Interviewer: The target is a NIPSNAP domain-containing protein from the Terrabacteria group, possibly a single domain of it.

Target sequence: MKVFHGTTWNVKPDRMGDFIKYCAKAAELHKSLGAEDVRLMSTIAGGPQTQFMYVMVVESEEAFGSLMKTLNNSAEWSALNKEFFADPCGEVVNASLRQDIFS

Starting nanobody, numbered sequentially along the chain: QVQLVETGGGSVQAGDSLTLSCAASERSISSLDLGWYRQVPGKEREPVAALQSLTGQTNYADSVEGRFTISRDNAKNTMYLRMSSLKPEDTAVYYCAAGQGSVIFPSFNYWGQGTQVTVSS

The two are predicted to dock like this:
Amino acid sequence: MKVFHGTTWNVKPDRMGDFIKYCAKAAELHKSLGAEDVRLMSTIAGGPQTQFMYVMVVESEEAFGSLMKTLNNSAEWSALNKEFFADPCGEVVNASLRQDIFS
Amino acid sequence: QVQLVETGGGSVQAGDSLTLSCAASERSISSLDLGWYRQVPGKEREPVAALQSLTGQTNYADSVEGRFTISRDNAKNTMYLRMSSLKPEDTAVYYCAAGQGSVIFPSFNYWGQGTQVTVSS
Repeated sequence: MKVFHGTTWNVKPDRMGDFIKYCAKAAELHKSLGAEDVRLMSTIAGGPQTQFMYVMVVESEEAFGSLMKTLNNSAEWSALNKEFFADPCGEVVNASLRQDIFS
Repeated sequence: QVQLVETGGGSVQAGDSLTLSCAASERSISSLDLGWYRQVPGKEREPVAALQSLTGQTNYADSVEGRFTISRDNAKNTMYLRMSSLKPEDTAVYYCAAGQGSVIFPSFNYWGQGTQVTVSS
């Protein structure tokens, strides 16, 4: 069934715009390489205002594994990660891979 | 929680090679993003190398690309930084780092105590 990979990020307050731009590029690439959907969500209430959640939806566990292999071989992905790594604007608080029981 | 301990630092001459080790405990490194940072006194910590656990992808700072290699041995629960063609500019305290695996960018929450690398002309 569909799987959801979610990561929660704490982002530096003065770098939230940069983080959103990085995630927009990552989302476009993830979708072009087989992700069914990608969402980037900010906190309205119930946590830090600098906290974001990035969710990637793929159609199966097999599709998730294939996407990870494709990303490893992607020059565009490597370039994006290198740019983020040079001056990181946030850190991961939590990550999960879950399946949608209703799908 | 992950405990990280660096070893292998020391003094070497320009052009030499050196391998740093970072032993992890309490948790397997196979599911973690891994990294190395360095810091010169009076300056901010700077990124050196990263390995993204989910994709296997590695990234390096421009100043070390082609000379340094990050790797891991899951059986020993240890990550490494192999440094070759060392330059005086590589003199710093080196920190290993680890964090929860991510599908987008490697990120680090756990840090070692650091090991000194000194490269003489």

Designer: All structures here are modelled, and every effect on binding is a prediction drawn from them rather than a measurement.

Interviewer: Would you label the N59Y/I104L variant a gain, a loss or neutral for binding?

Designer: A predicted gain, so it becomes the reference. In the binder's CDR2, Tyr59 gives up asparagine's hydrogen bond to the backbone of target Lys82 but extends its packing to Ser78. In CDR3, Leu104 keeps the target's Trp9 and Tyr54 while leaving Trp77. The tyrosine ring may cover the helix better, though either replacement could be responsible.

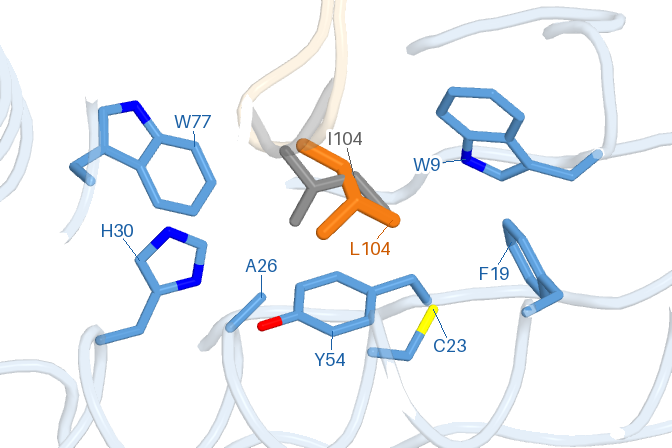
I104L near target Trp9, Tyr54 and Trp77, with the old side chain gray, the new one orange and target residues blue. The close-ups each come from a single predicted structure, whose polar contacts are dashed; the discussion ignores those that don't recur across predictions.

Interviewer: Should Q52M/P106W go into affinity maturation?

Designer: No, predicted binding falls sharply. Gln52 in CDR2 hydrogen-bonds to the target's Trp77, whereas methionine only grazes it. In CDR3, Trp106 keeps proline's contact with target Asn81 and adds Phe85. The lost bond or the added bulk could be at fault.

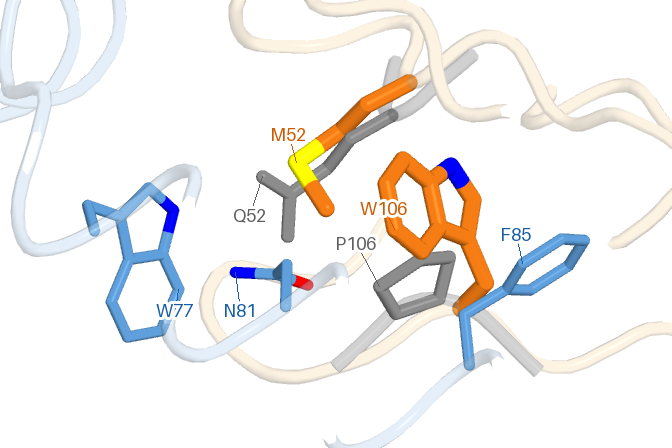
Q52M/P106W with target Trp77, Asn81 and Phe85.

Interviewer: Does L54V/T55D weaken or strengthen the binder's grip?

Designer: It weakens it in the model. These CDR2 replacements move position 54 from the target's His5 to Met68, and cost position 55 its packing on target Leu71 and its backbone hydrogen bond to Asn72. A charged aspartate may suit this partly hydrophobic patch poorly.

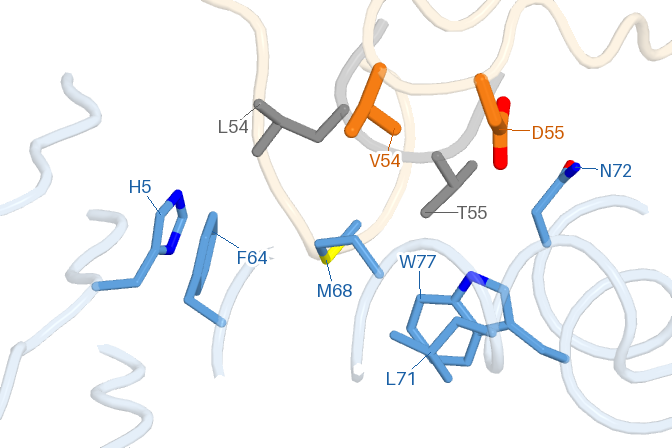
L54V/T55D with target His5, Met68, Leu71 and Asn72.

Interviewer: Does the Q57L variant retain less affinity than the reference?

Designer: No, it is predicted to retain about the same, and the reference stays. Gln57 in CDR2 hydrogen-bonds to the target backbone at Leu71, Asn72 and Ser74. Leucine cannot, but still lies against Asn72 and Ser78. Those bonds may be worth little more than the bonds to water they displace.

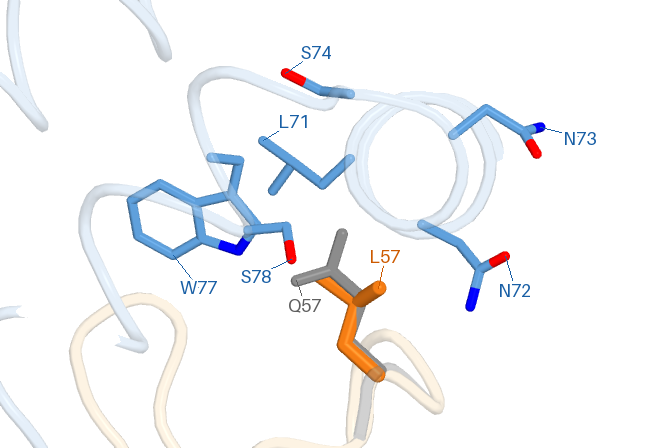
Q57L with target Leu71, Asn72, Ser74 and Ser78.

Interviewer: True or false: F105S/S107W strengthens binding.

Designer: False; the prediction is far worse, with no reliable placement for the binder. In the reference CDR3, Phe105 sits among the target's Trp9, Tyr22, Leu80, Asn81 and Phe84, and Ser107 hydrogen-bonds to the backbone of target Val92. Emptying a hydrophobic pocket or crowding the strand might explain it, but there are no trustworthy new contacts to check.

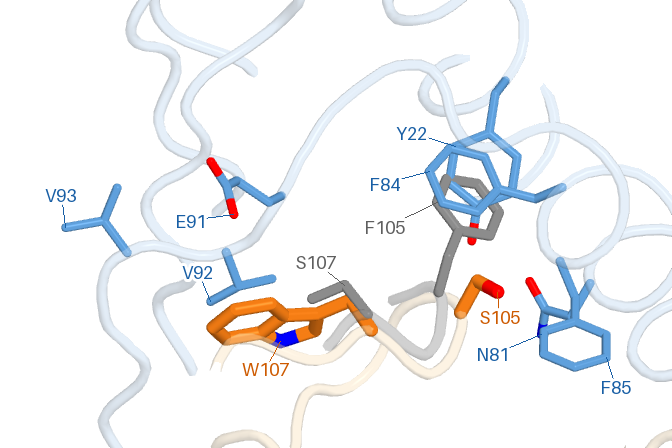
F105S/S107W with target Tyr22, Phe84, Glu91 and Val92.

Interviewer: Is Q100M a gain, a loss or neutral?

Designer: Neutral, as predicted, so it is not kept. Gln100 in CDR3 rests on the target's strand residue Asn94. Methionine does too, and also reaches Ala95. Similar length and flexibility may matter more here than the amide.

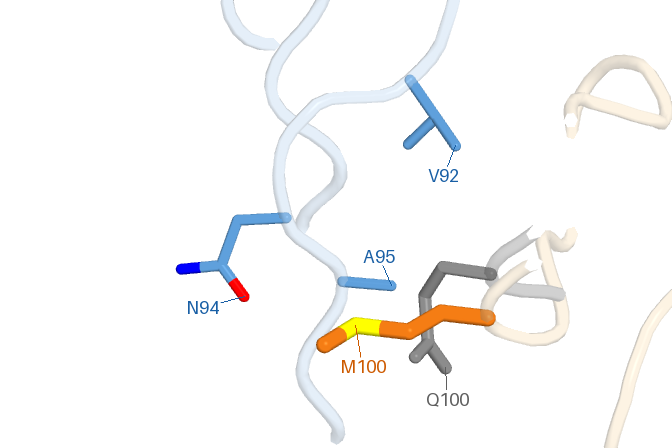
Q100M with target Asn94 and Ala95.

Interviewer: Does L104F/S107R belong in a maturation round?

Designer: No, it is expected to undermine binding badly, and the model cannot settle on a dependable complex. The reference's Leu104 fits against target Trp9 and Tyr54, and its Ser107 against Trp9, Glu91 and Val92. Both replacements add bulk, so crowding is plausible, even though arginine could in principle pair with that glutamate.

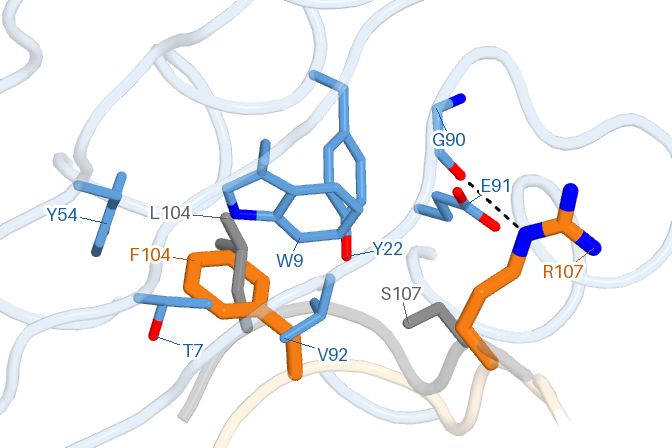
L104F/S107R with target Trp9, Tyr54, Glu91 and Val92.

Interviewer: Is the grip weaker or stronger with T55S/Q57F?

Designer: Weaker, in the prediction. Ser55 lacks threonine's methyl group, loses the target's Leu71 and only brushes Asn72. Phe57 keeps target Ser78 but forfeits glutamine's hydrogen bonds and the Asn72 packing. Leucine manages without those bonds, so the lost packing seems the likelier cause.

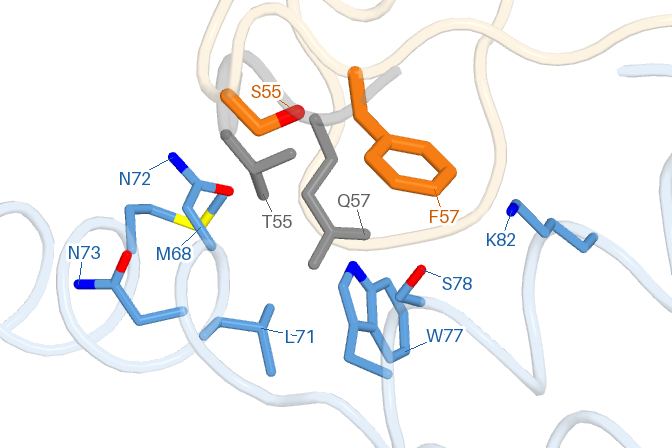
T55S/Q57F with target Leu71, Asn72 and Ser78.

Interviewer: Does Q100Y retain less affinity than the reference?

Designer: Yes, its predicted affinity is lower. Tyrosine spreads beyond the target's Asn94 onto Val92 and Val93, but over in CDR2, binder Thr55 and Gln57 each lose a hydrogen bond. The rigid ring may win local contact by nudging the whole binder.

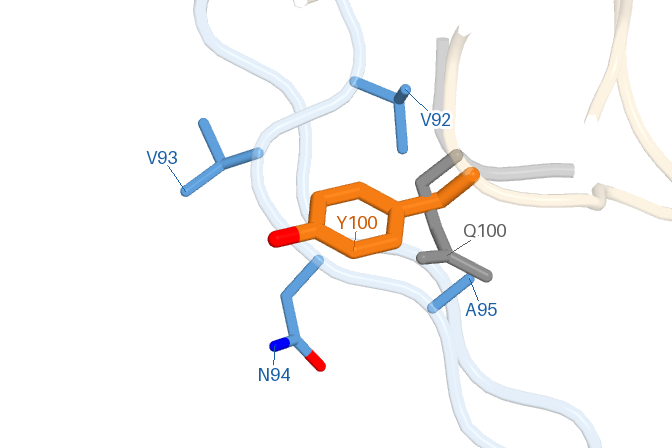
Q100Y with target Val92, Val93 and Asn94.

Interviewer: True or false: T55I/F105V improves binding.

Designer: False; predicted binding is essentially unchanged, and the reference stands. Ile55 keeps threonine's contacts and adds the target's Met68 and Trp77. Val105 loses target Leu80 but reaches Phe85, and its backbone hydrogen-bonds to Tyr22 and Asn81. One replacement may be offsetting the other.

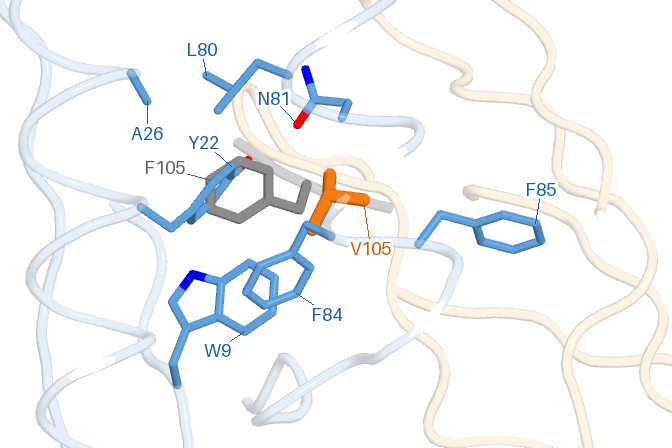
F105V, part of T55I/F105V, with target Tyr22, Leu80, Asn81 and Phe85.

Interviewer: How would you label F105L alone: gain, loss or neutral?

Designer: A large predicted loss. Leucine keeps the target's Trp9, Asn81 and Phe84 but misses Tyr22 and Leu80, and several CDR2 contacts go too. Size alone cannot explain this, given the smaller valine. That variant holds on to Tyr22 and also carries Ile55, either of which may make the difference.

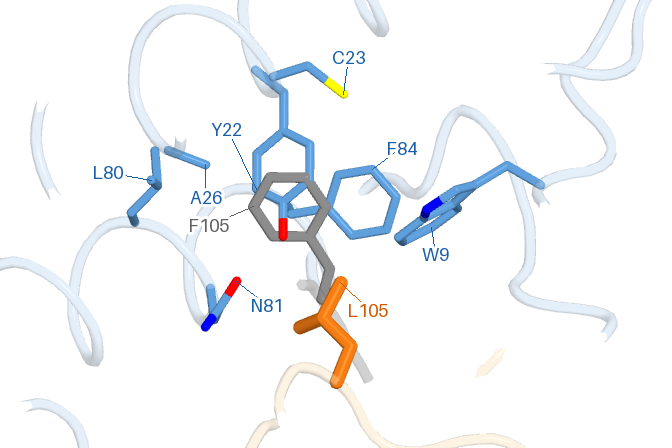
F105L with target Trp9, Tyr22, Leu80 and Phe84.

Interviewer: Should S107T/N109L go forward for maturation?

Designer: No, modelled binding is much weaker. Thr107 reproduces serine's contacts, while Leu109, also in CDR3, loses asparagine's hydrogen bond to the backbone of target Val92 and hardly meets the strand. That bond also vanishes in neutral variants, so the contacts don't account for so large a drop.

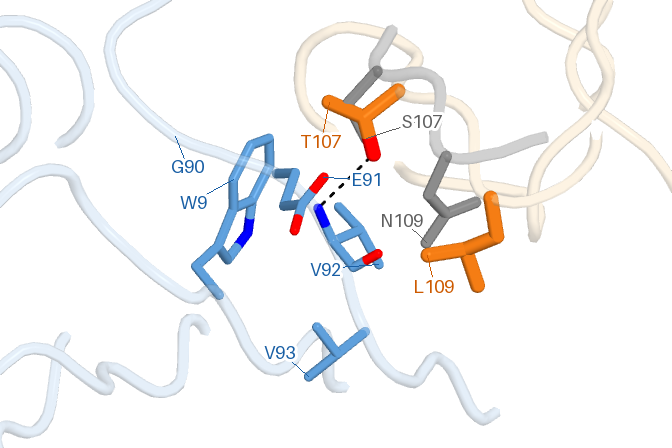
S107T/N109L with target Trp9, Glu91, Val92 and Val93.

Interviewer: Does Q100S loosen or tighten the grip?

Designer: It is predicted to loosen it. Serine no longer packs against the target's Asn94 and only skims Val92 and Ala95. Taken with methionine and tyrosine, this suggests the position needs both reach and flexibility.

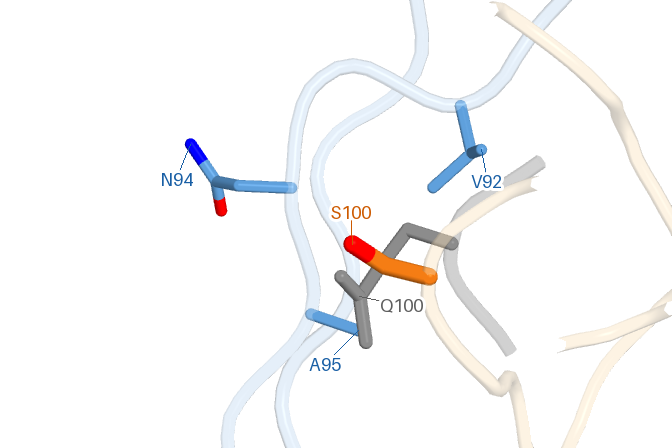
Q100S with target Val92, Asn94 and Ala95.

Interviewer: Does L54I/L104M retain less affinity than the reference?

Designer: No, the computed affinity is about the same, so neither replacement is adopted. Ile54 trades the target's His5 for Met68, while Met104 trades target Trp9 for Thr7 and keeps Tyr54. Similarly sized hydrophobic side chains appear to find comparable packing.

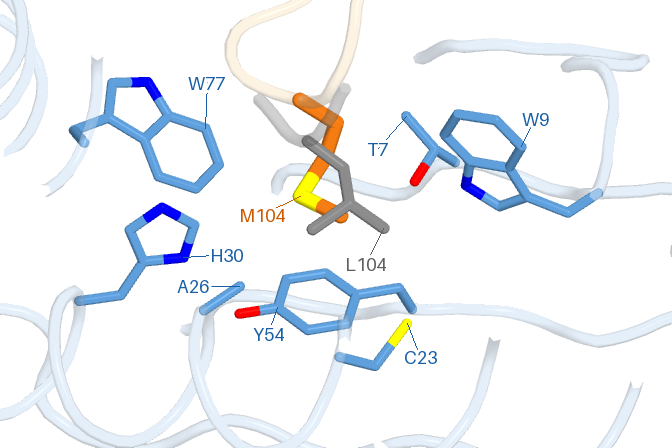
L104M, part of L54I/L104M, with target Thr7, Trp9 and Tyr54.

Interviewer: True or false: V103I/P106S strengthens binding.

Designer: True; predicted binding improves greatly, and this is the new reference. In CDR3, Ile103 keeps the target's His5, Met56 and Met68, gains Tyr54, and gives up His30 and Phe64. Ser106 has less contact with target Asn81 than proline does. Elsewhere, binder Leu104 reaches target Phe19, and binder Gln57 reaches Trp77. Isoleucine may fill its site better, or removing proline may let the loop settle; the pair doesn't separate these.

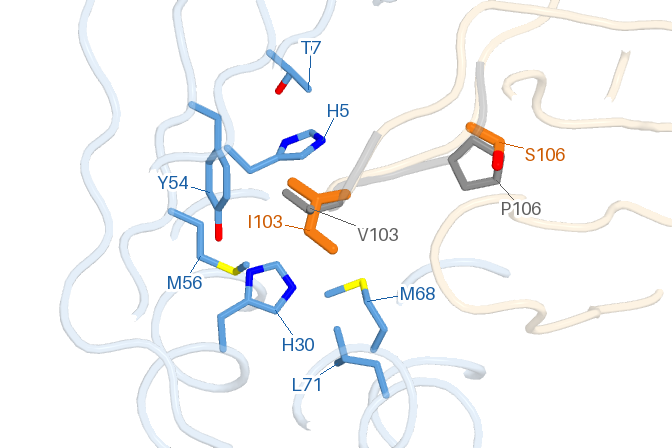
V103I/P106S with target His5, Tyr54, Met56 and Met68.

Interviewer: Is S102F a gain, a loss or neutral on that reference?

Designer: A heavy loss in the model. Ser102 in CDR3 lies just within reach of the target's Thr7, Trp9 and Val92. Phenylalanine lands on Ala95 and Ser96 instead, while binder Gln100 loses target Val92 and binder Gln57 loses Trp77. The ring probably cannot fit where serine sits.

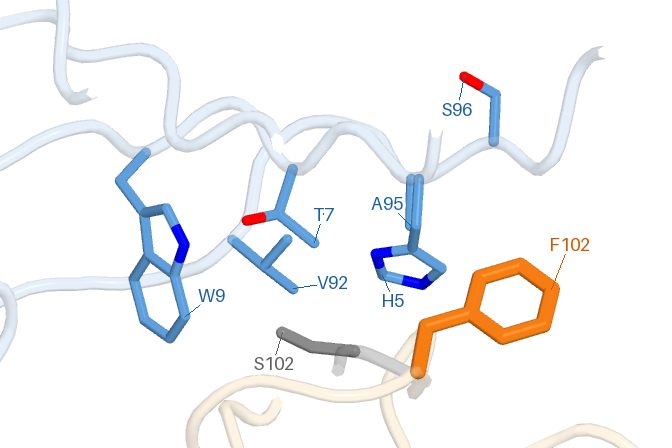
S102F with target Trp9, Val92, Ala95 and Ser96.

Interviewer: Should Q57L go into maturation on this background?

Designer: Yes, here it is predicted to boost binding, and it joins the reference. Leucine sheds glutamine's hydrogen bonds to the target backbone, keeps Asn72, Trp77 and Ser78, and adds Asn81. Binder Gln52 also gains a hydrogen bond to that asparagine. In the earlier, neutral variant, leucine reaches neither Trp77 nor Asn81, so the CDR3 changes may have given it a better surface to cover.

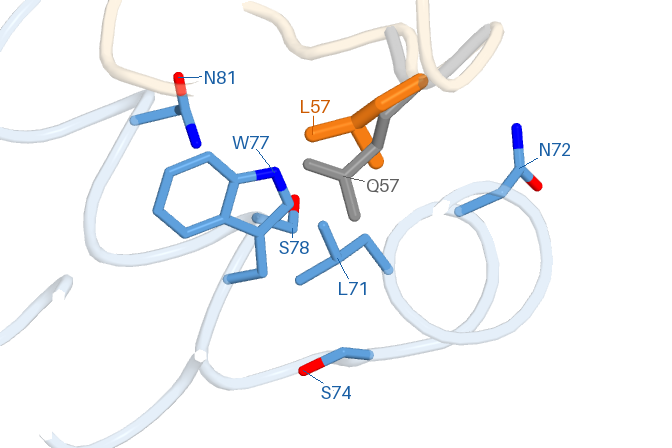
Q57L with target Asn72, Trp77, Ser78 and Asn81.

Interviewer: Does L57Y weaken or strengthen the grip?

Designer: It weakens the predicted grip severely. Tyrosine hydrogen-bonds to the backbone of target Ser74 but abandons Trp77 and Asn81, and binder Gln52 loses its bond to Asn81. As the phenylalanine variant also suggests, a flat ring seems to fit here less well than leucine.

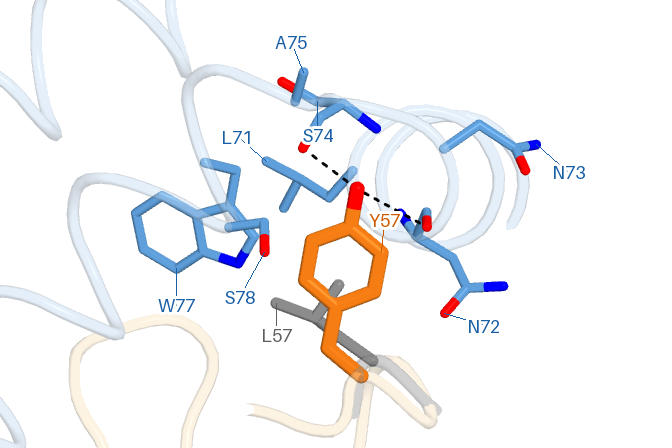
L57Y with target Ser74, Trp77 and Ser78.

Interviewer: Which design comes out best overall?

Designer: The one carrying Q57L/N59Y/V103I/I104L/P106S. It is predicted to bind far better than the start, with a confidently modelled interface.

Its sequence: QVQLVETGGGSVQAGDSLTLSCAASERSISSLDLGWYRQVPGKEREPVAALQSLTGLTYYADSVEGRFTISRDNAKNTMYLRMSSLKPEDTAVYYCAAGQGSILFSSFNYWGQGTQVTVSS

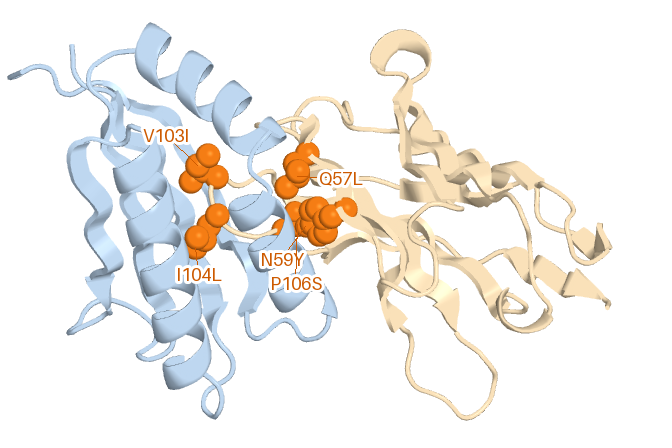
The whole final complex, with the target pale blue, the binder pale orange and side chains that differ from the start as orange spheres.

Interviewer: What does this target want from a binder?

Designer: The predictions favor a hydrophobic CDR3 tip between the target's strands and helices. Binder Ile103 covers target His5, Met56 and Met68, and binder Leu104 covers Trp9, Phe19 and Tyr54. Phe105 fills the target pocket around Trp9, Tyr22, Leu80 and Phe84, and is the safest choice there, with valine tolerated in a variant that also has Ile55. Around that tip, the favored binder residues are small serines at 102, 106 and 107, and a long, flexible glutamine or methionine at 100.

In CDR2, the models favor Gln52 for hydrogen bonding to target Trp77 and Asn81, a medium hydrophobic residue at 54, a branched one such as threonine at 55, leucine at 57 and tyrosine at 59 along the helix. The binder's Tyr37, Pro47 and Ala50 cover target Phe85, and its Asp62 and Glu65 form salt bridges with Lys82, though no variant tests these.

The predictions argue against aromatic rings at binder positions 57, 100 and 102, serine at 100 and leucine at 105. Bulk at 104, 106 or 107, aspartate or serine at 55, serine at 105 and leucine at 109 are also suspect, but appear only in paired replacements. An added contact tends not to help when it pulls another part of the binder off the target.